A nanobody against the protein-export chaperone SecB

A histidine on one helix of the bacterial protein-export protein SecB offers a binder both a flat ring to rest against and nitrogens for hydrogen bonding. The site around it includes a polar strand and a second, more hydrophobic helix. The binder here is a nanobody of 116 residues.

Target sequence: MTDQQDVNPEAAGAEAQQQPQFSIQKIYVKDISFEAPNLPEMFNIEYKPEVKMEMNSKSRKVADDIYEVVLSITLSAEVSEKTAFLVEVQQAGLFLIKNFNEQQTHQLLGAAAPESLYPYVRETIASLIGRTGFPAIQLTPVNFMGLYMEKMAQLQQQQAGAENSGSETVQ

Starting nanobody: QLQLVESGGGLVQAGGSLRLSCTASGSVELMGWFRQGPGKEREFVAYIHVVVDLKYYADSVKGRFTISRDNAKNTLYLQMNSLKSEDTAVYYCAALEGYYEPRDVWGKGTRVTVSS

In silico complex, binder last:
């Protein structure tokens, strides 16, 4: 069977032309950086680092129904107020997002897309740190939907004063 | 380092119109306008999501103000029509670079004065 068409007698599936599509088309790294400015001297002290993670996600539309999402994670470690290492990864993906409304599309870009990229960043950071002589670090899971909903609630609170006007006048 | 540059403020008669602009030096996920009138706290005016067509307005400006964006120029606009004396304020552009930034980036503001 070379071509699989809708050959079923019941192939009047009304939803087939309007079905939502969310899929990753390509995965790629845009930037990787690592520095350890206090080596080798840092190896001579007891390694009890304070580790800080910073994370961000940016999106842009690059074609009809195609979006780039870039998940950026910076991990820094300090020992006695000196930098042990600083690592940054910018992990990107191209996503097909079709037949969703605007608010659903925004949620996919802000939550689902970075969630799908996060395991790649976890592996990359673990691999980079593992090459350095420092103890390995595994990033913990992140609740991207929870973070997205907190951000959306904050934006809606910024609109709260507007609701006190209450009147539905002509625009 | 993201920077926001506002322009377009000035003196205008009540009932008149003015258009504010804000240019961002890098990519942003969300941009908007806030304002602070004399002796008042800063208040929300309008914002727009950059990637999807979602716009929000404070009730006090609905139907009079229009927010828009030129993605090619990375520039945000606020068209202010039917201006009232209560619209007198310093107008600030604000932006988020990404979904999870802890704080907005702010411009220095542009003053709008509406005379009666």
């Amino acid at each position: 069977m070379t071509d699989q068409q809708d050959v079923n007698p019941e192939a009047a599936g009304a939803e087939a032309q309007q079905q939502p599509q969310f899929s990753i088309q390509k995965i790629y790294v845009k930037d990787i950086s690592f520095e350890a400015p206090n080596l080798p001297e840092m190896f001579n002290i007891e390694y009890k680092p304070e580790v800080k993670m910073e994370m961000n996600s940016k999106s842009r539309k690059v074609a009809d129904d195609i979006y780039e999402v870039v998940l950026s994670i910076t991990l820094s470690a300090e020992v006695s107020e000196k930098t042990a290492f600083l690592v940054e990864v910018q992990q990107a993906g191209l996503f097909l997002i079709k037949n969703f409304n605007e608010q659903q599309t925004h949620q996919l870009l802000g939550a689902a897309a970075p969630e799908s990229l996060y395991p790649y960043v976890r592996e990359t950071i673990a691999s980079l740190i593992g090459r350095t002589g420092f103890p390995a670090i595994q990033l913990t899971p992140v609740n991207f939907m929870g973070l997205y909903m907190e951000k959306m609630a904050q934006l809606q609170q910024q609109q709260a004063g507007a609701e006190n006007s209450g009147s539905e006048t002509v625009q | 380092q993201l920077q926001l540059v506002e322009s377009g403020g000035g003196l205008v008669q009540a009932g008149g119109s003015l258009r504010l602009s804000c240019t961002a030096s890098g990519s942003v996920e969300l941009m908007g306008w806030f304002r602070q009138g004399p002796g008042k706290e800063r208040e929300f005016v309008a914002y727009i999501h950059v990637v999807v067509d979602l716009k929000y307005y404070a009730d006090s400006v609905k139907g009079r103000f229009t927010i828009s964006r030129d993605n090619a120029k990375n520039t945000l606009y606020l068209q202010m029509n039917s201006l009232k004396s209560e619209d007198t304020a310093v107008y600030y552009c604000a932006a988020l670079e990404g979904y999870y930034e802890p704080r907005d980036v702010w411009g220095k503001g542009t003053r709008v004065t509406v005379s009666s």

Numbering is sequential along each chain and follows no antibody scheme, which makes the histidine target H106. All structures and binding changes described are computational predictions, not observations. Each trial mutates the template, the best nanobody so far, and is judged against it.

The first trial combines L96->Y and D104->N, at residues that only graze target K151 and Q158, respectively. For this binder, the pair is predicted to hinder binding greatly. No reliable pose emerges, and such faint original contacts do not explain the loss.

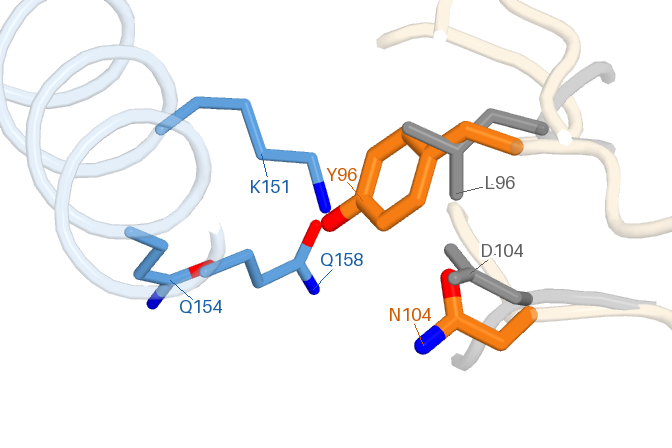
L96->Y and D104->N laid onto the template's pose, with old side chains gray, new ones orange, and target K151, Q154 and Q158 blue. Each close-up shows one of several predicted models, with close polar atoms joined by dashes; the discussion ignores those that don't recur across predictions.

Binder D53 lies near a like charge, target E102, and D53->N neutralizes it. The prediction: a far worse binder. The variant has no dependable pose. Relieving repulsion would ordinarily help, so the aspartate may have a role that its contacts do not reveal.

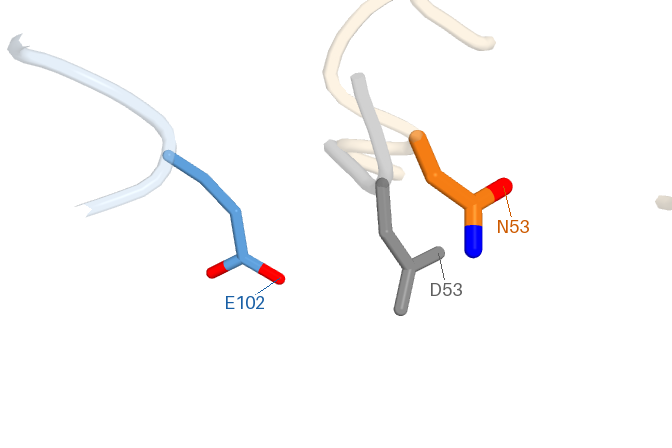
D53->N laid onto the template's pose, beside target E102.

Consider L54->K, which replaces a leucine resting on target E102, Q103 and H106. It badly hurts predicted binding. No convincing complex forms, although lysine could in principle pair with E102. A long, charged side chain may be costly to accommodate against this helix.

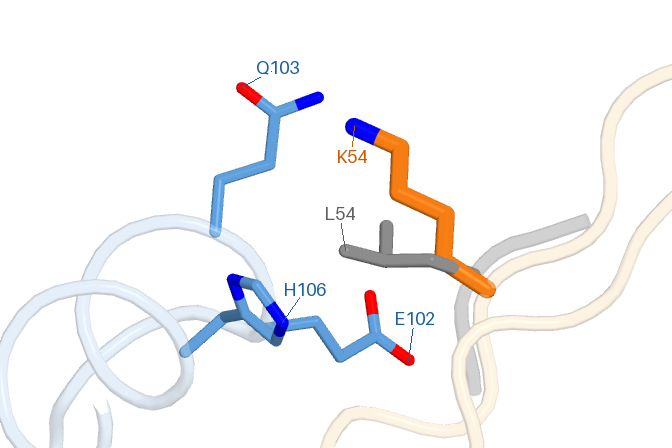
L54->K laid onto the template's pose, with target E102, Q103 and H106.

Y99->D and Y100->M remove adjacent tyrosines. Their backbones hydrogen-bond to the target strand at N56 and S57, while the first ring meets target H106 and G110 and the second reaches F144 and L147. The double substitution sharply reduces predicted affinity. The pose becomes uncertain, plausibly through lost aromatic packing, though neither mutation can be blamed separately.

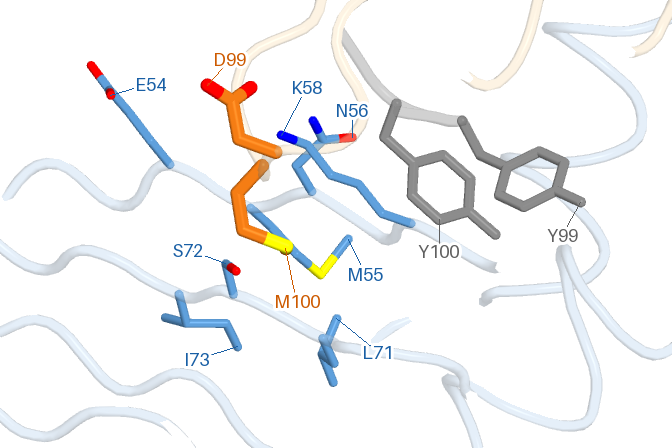
Y99->D and Y100->M laid onto the template's pose, with target residues including E54, M55, N56 and K58.

Binder V51 lies against target S59, R60 and Y67. Once V51->T is introduced, the nanobody becomes a tighter binder in the model. Threonine keeps those contacts, reaches target L109, and hydrogen-bonds to the backbone and side chain of S59. The likely advantage is a hydroxyl added within valine's branched shape. This variant becomes the template.

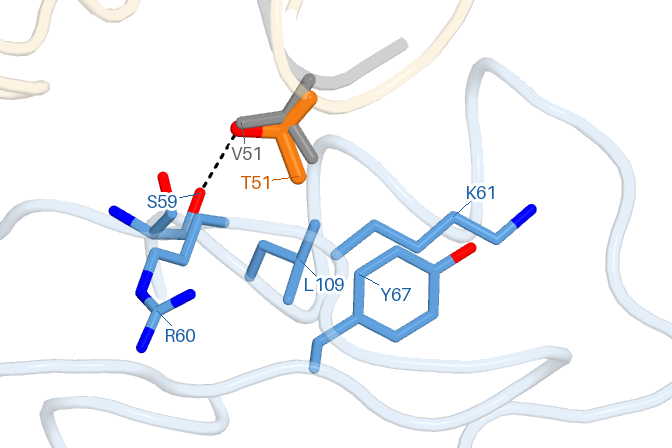
V51->T among target S59, R60, K61, Y67 and L109.

V52->T makes the same exchange at a valine touching target T105 and H106. The computed verdict: destabilizing for binding. Threonine retains both neighbors, while binder Y99 trades a hydrogen bond with target S59 for one with H106. The new hydroxyl may shed water without finding a partner.

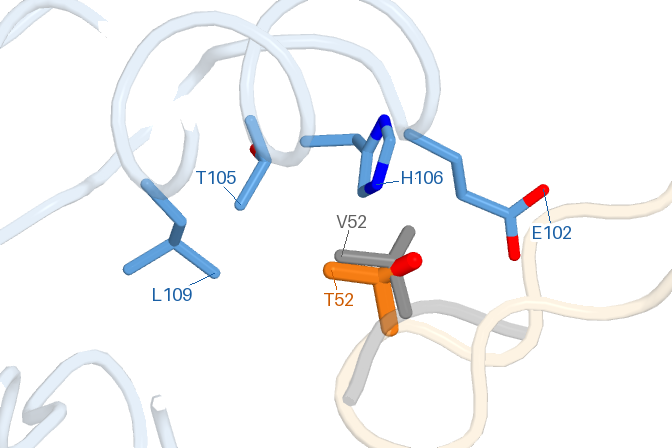
V52->T with target E102, T105, H106 and L109.

V52->T returns alongside P102->R and R103->D. The valine touches target T105 and H106, the proline skims K151, and the arginine has no lasting contact. For this binder, the combination helps predicted binding, and all three mutations enter the template. The pose shifts, and binder Y99 gains hydrogen bonds to the backbone and side chain of target H106, while binder H49 loses its bond there. Since V52->T alone is unfavorable, the other mutations, which scarcely meet the target, may act by reshaping their loop.

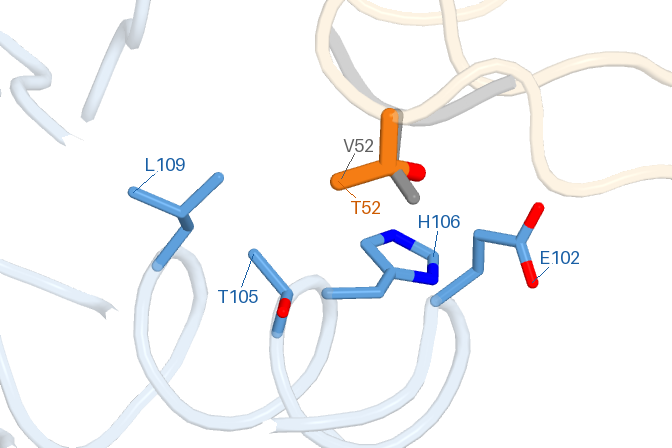
V52->T in the triple variant, with target E102, T105, H106 and L109.

Y99->S removes a ring that now lies among target S57, H106, L109, G110 and Y148. The modelled result: a much worse binder. No trustworthy pose remains. This single mutation isolates the tyrosine side chain, and suggests that serine's hydroxyl cannot stand in for a ring spanning strand and helices.

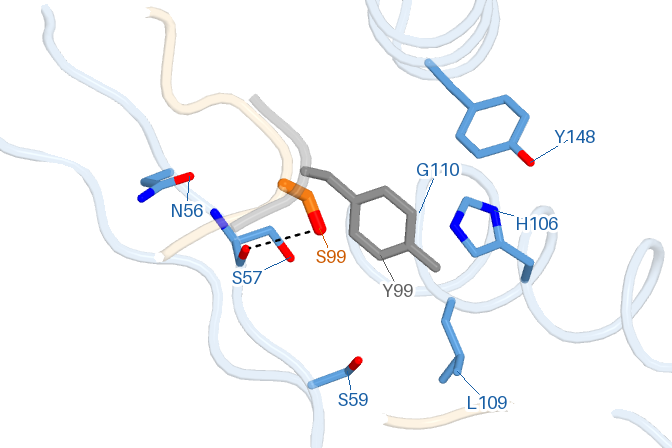
Y99->S with target N56, S57, S59, H106, L109, G110 and Y148.

Take next Y99->N with D104->G, replacing the same tyrosine and an aspartate that brushes target K151. The pair severely hurts predicted binding. In a shifted pose, asparagine keeps the backbone bonds to target N56 and S57 but none of the ring's contacts. Backbone pairing alone appears insufficient, although the glycine may also contribute.

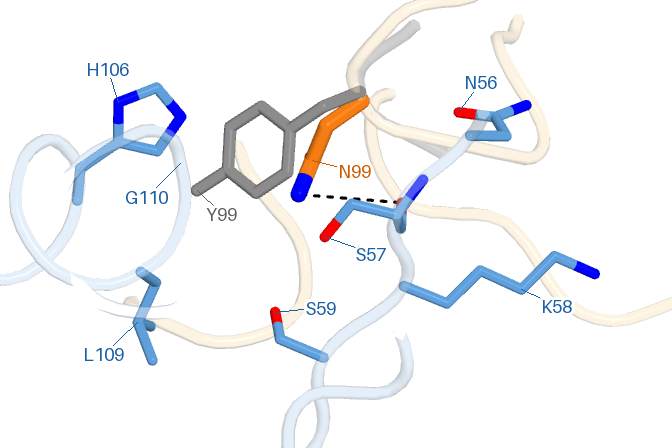
Y99->N with target residues including N56, S57, H106 and G110.

T51->F and G98->L enlarge the threonine bonded to target S59 and a glycine lightly touching target N56, S57 and K58. These substitutions greatly reduce computed affinity. The nanobody cannot be placed with confidence, perhaps because one or both bulky side chains crowd the strand.

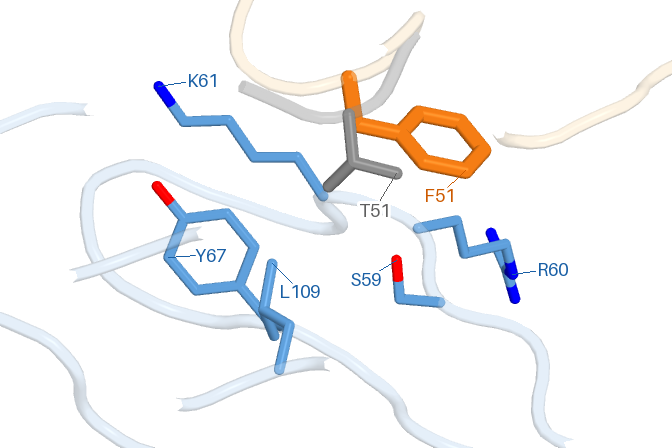
T51->F laid onto the template's pose, with target S59, R60, K61, Y67 and L109.

Besides bonding to target S59, binder T51 nestles against R60, Y67 and L109. With T51->H alone, the nanobody becomes a weaker binder in the prediction. Histidine keeps the bond to the S59 backbone but loses the one to its side chain, along with the Y67 and L109 contacts. A ring probably fits this niche less well than a short branch.

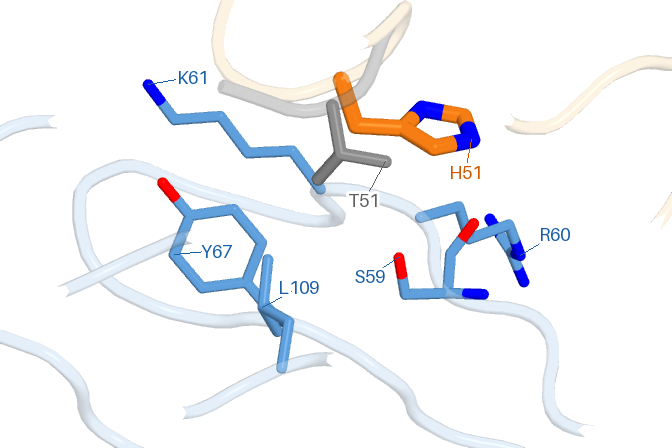
T51->H with target S59, R60, K61, Y67 and L109.

H49->Y and L54->Y alter two residues that lean on target H106, the leucine also touching E102 and Q103. The change is computed to destabilize binding. Binder Y49 reaches target M152, but Y54 leaves H106, and binder Y99 loses its bond to the H106 backbone. The added bulk may disturb the fit around the histidine.

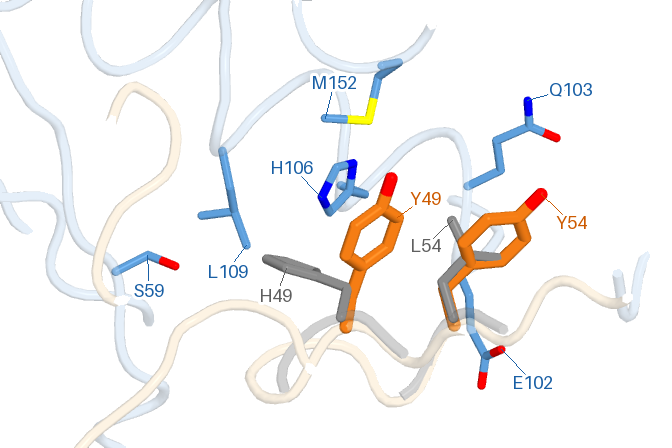
H49->Y and L54->Y with target residues including E102, Q103, H106 and M152.

T51->N, G98->S and Y99->L all lie along the target strand, where the threonine bonds to S59, the glycine makes glancing contact, and the tyrosine bridges to the helices. For this binder, the set hinders predicted binding. The pose moves: binder N51 pairs with the backbone of target K61, S98 bonds to target N56, and L99 touches target G110 and Y148. These contacts apparently fail to repay the bonds lost at S59 and H106.

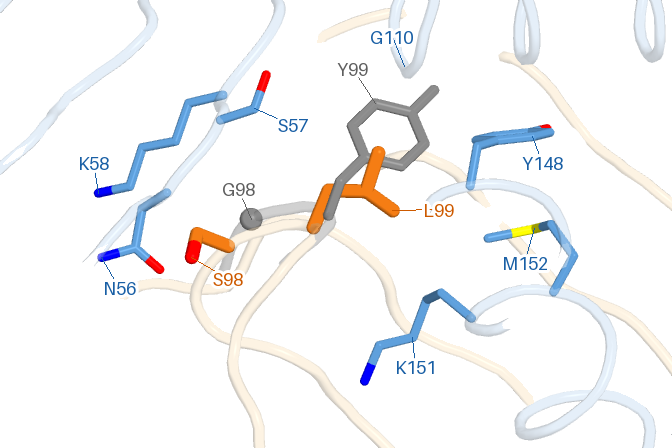
G98->S and Y99->L with target residues including N56, S57, K58, G110 and Y148.

T52->V, Y99->R and R102->S replace the threonine on target T105 and H106, the bridging tyrosine, and an arginine just reaching target S167. The expected outcome: a far worse binder. No credible pose is found. Loss of the tyrosine is the likeliest cause, though this trial does not isolate it.

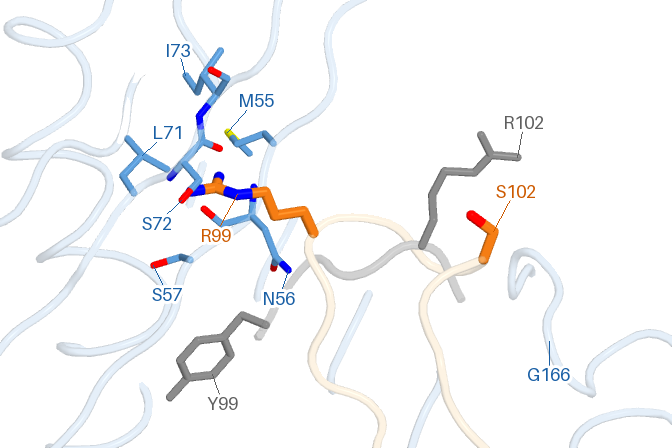
Y99->R and R102->S laid onto the template's pose, with target residues including M55, N56, S57 and G166.

Now consider L30->I and D104->L. The leucine only brushes target H106 and L155, and the aspartate K151. Together the mutations help predicted binding, and both are carried forward. Binder I30 settles against target M152 and L155, and binder L104 also meets L155. Covering this nonpolar patch on the second helix probably accounts for their joint gain.

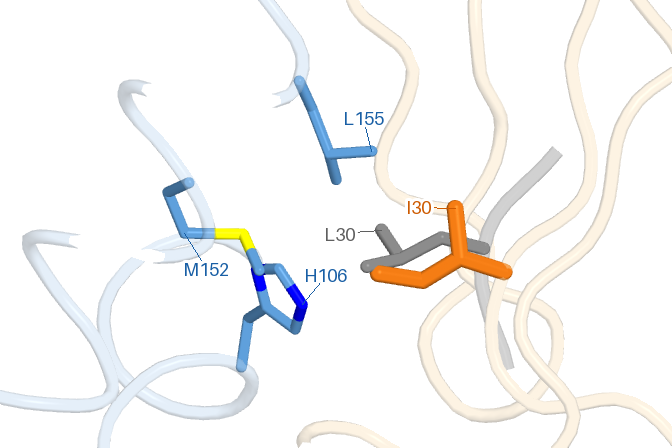
L30->I with target H106, M152 and L155.

I30->V, G98->D and E101->Y change that isoleucine, the glycine beside the strand, and a glutamate hydrogen-bonded to target N56 and K151. The substitutions strongly reduce modelled affinity. Binder Y101 finds target M55 and L147, and D98 touches target N56, but V30 largely withdraws from the nonpolar patch. Binder Y99 also loses its backbone bonds to the strand, a plausible source of much of the cost.

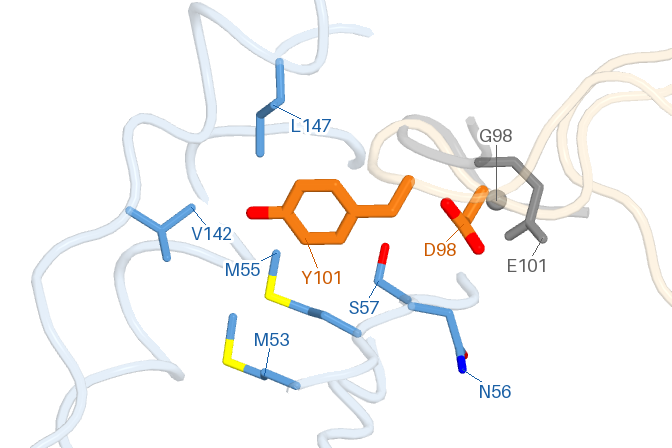
G98->D and E101->Y, with the template laid onto the new pose, near target residues including M55, N56, S57 and L147.

Binder S27 has no stable contact, E29 lies on target K58 and bonds to S59, and Y99 links strand and helices. Once S27->D, E29->D and Y99->R are introduced, the nanobody is predicted to bind far more weakly. Its pose is unresolved. The missing tyrosine is again suspect, and the shorter acid at position 29 may fall short of S59.

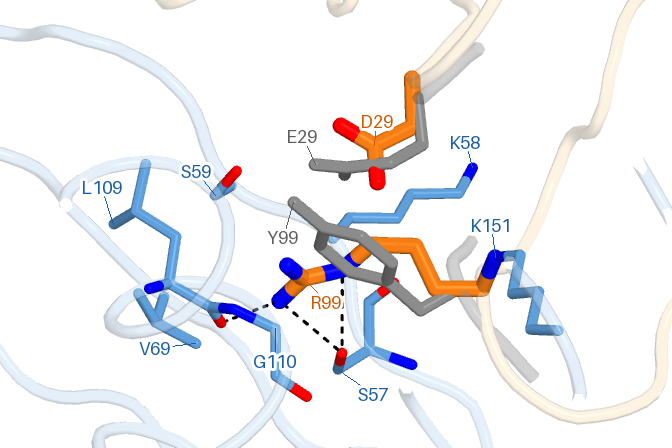
E29->D and Y99->R with target residues including S57, K58, S59, L109 and G110.

L54->A trims the leucine lying on target E102, Q103 and H106. The predicted verdict: stabilizing for binding, and the mutation is kept. Alanine still touches E102 and Q103. Binder H49 regains its hydrogen bond to target H106, binder T52 meets E102, and the backbone of binder K55 bonds to Q103. A small side chain seems to let the loop approach the helix, consistent with the poorer results for variants bearing lysine or tyrosine here.

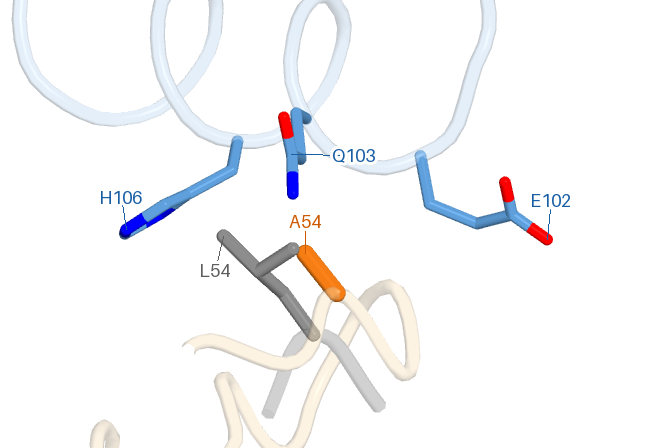
L54->A with target E102, Q103 and H106.

The best design overall carries L30->I, V51->T, V52->T, L54->A, P102->R, R103->D and D104->L. It is predicted to bind far better than the starting nanobody, with a confidently modelled interface.

Final nanobody: QLQLVESGGGLVQAGGSLRLSCTASGSVEIMGWFRQGPGKEREFVAYIHVTTDAKYYADSVKGRFTISRDNAKNTLYLQMNSLKSEDTAVYYCAALEGYYERDLVWGKGTRVTVSS

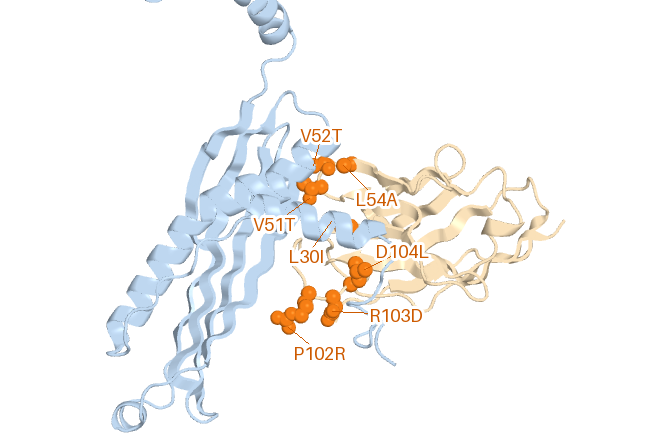
The final complex, with SecB pale blue, the nanobody pale orange, and side chains that differ from the start as orange spheres.

The predictions favor a binder that follows SecB's strand while touching both helices. Tyrosine at binder position 99 is central: its backbone pairs with target N56 and S57, its side chain engages H106 and nearby helical residues, and every variant lacking it fares worse. Binder Y100, E101 and E29 extend the hydrogen bonding along the strand, although none is tested alone.

Around this core, the models prefer a small, branched hydroxyl side chain at position 51 for target S59, a small residue at 54, and aliphatic residues at 30 and 104, taken together, over target M152 and L155. Binder T52 is favored only in company with R102 and D103, and D53 is best retained, for reasons the contacts leave open. The changes to avoid are removal of the ring at 99, bulk at 51 or 54 and, more tentatively, any side chain in place of binder G98.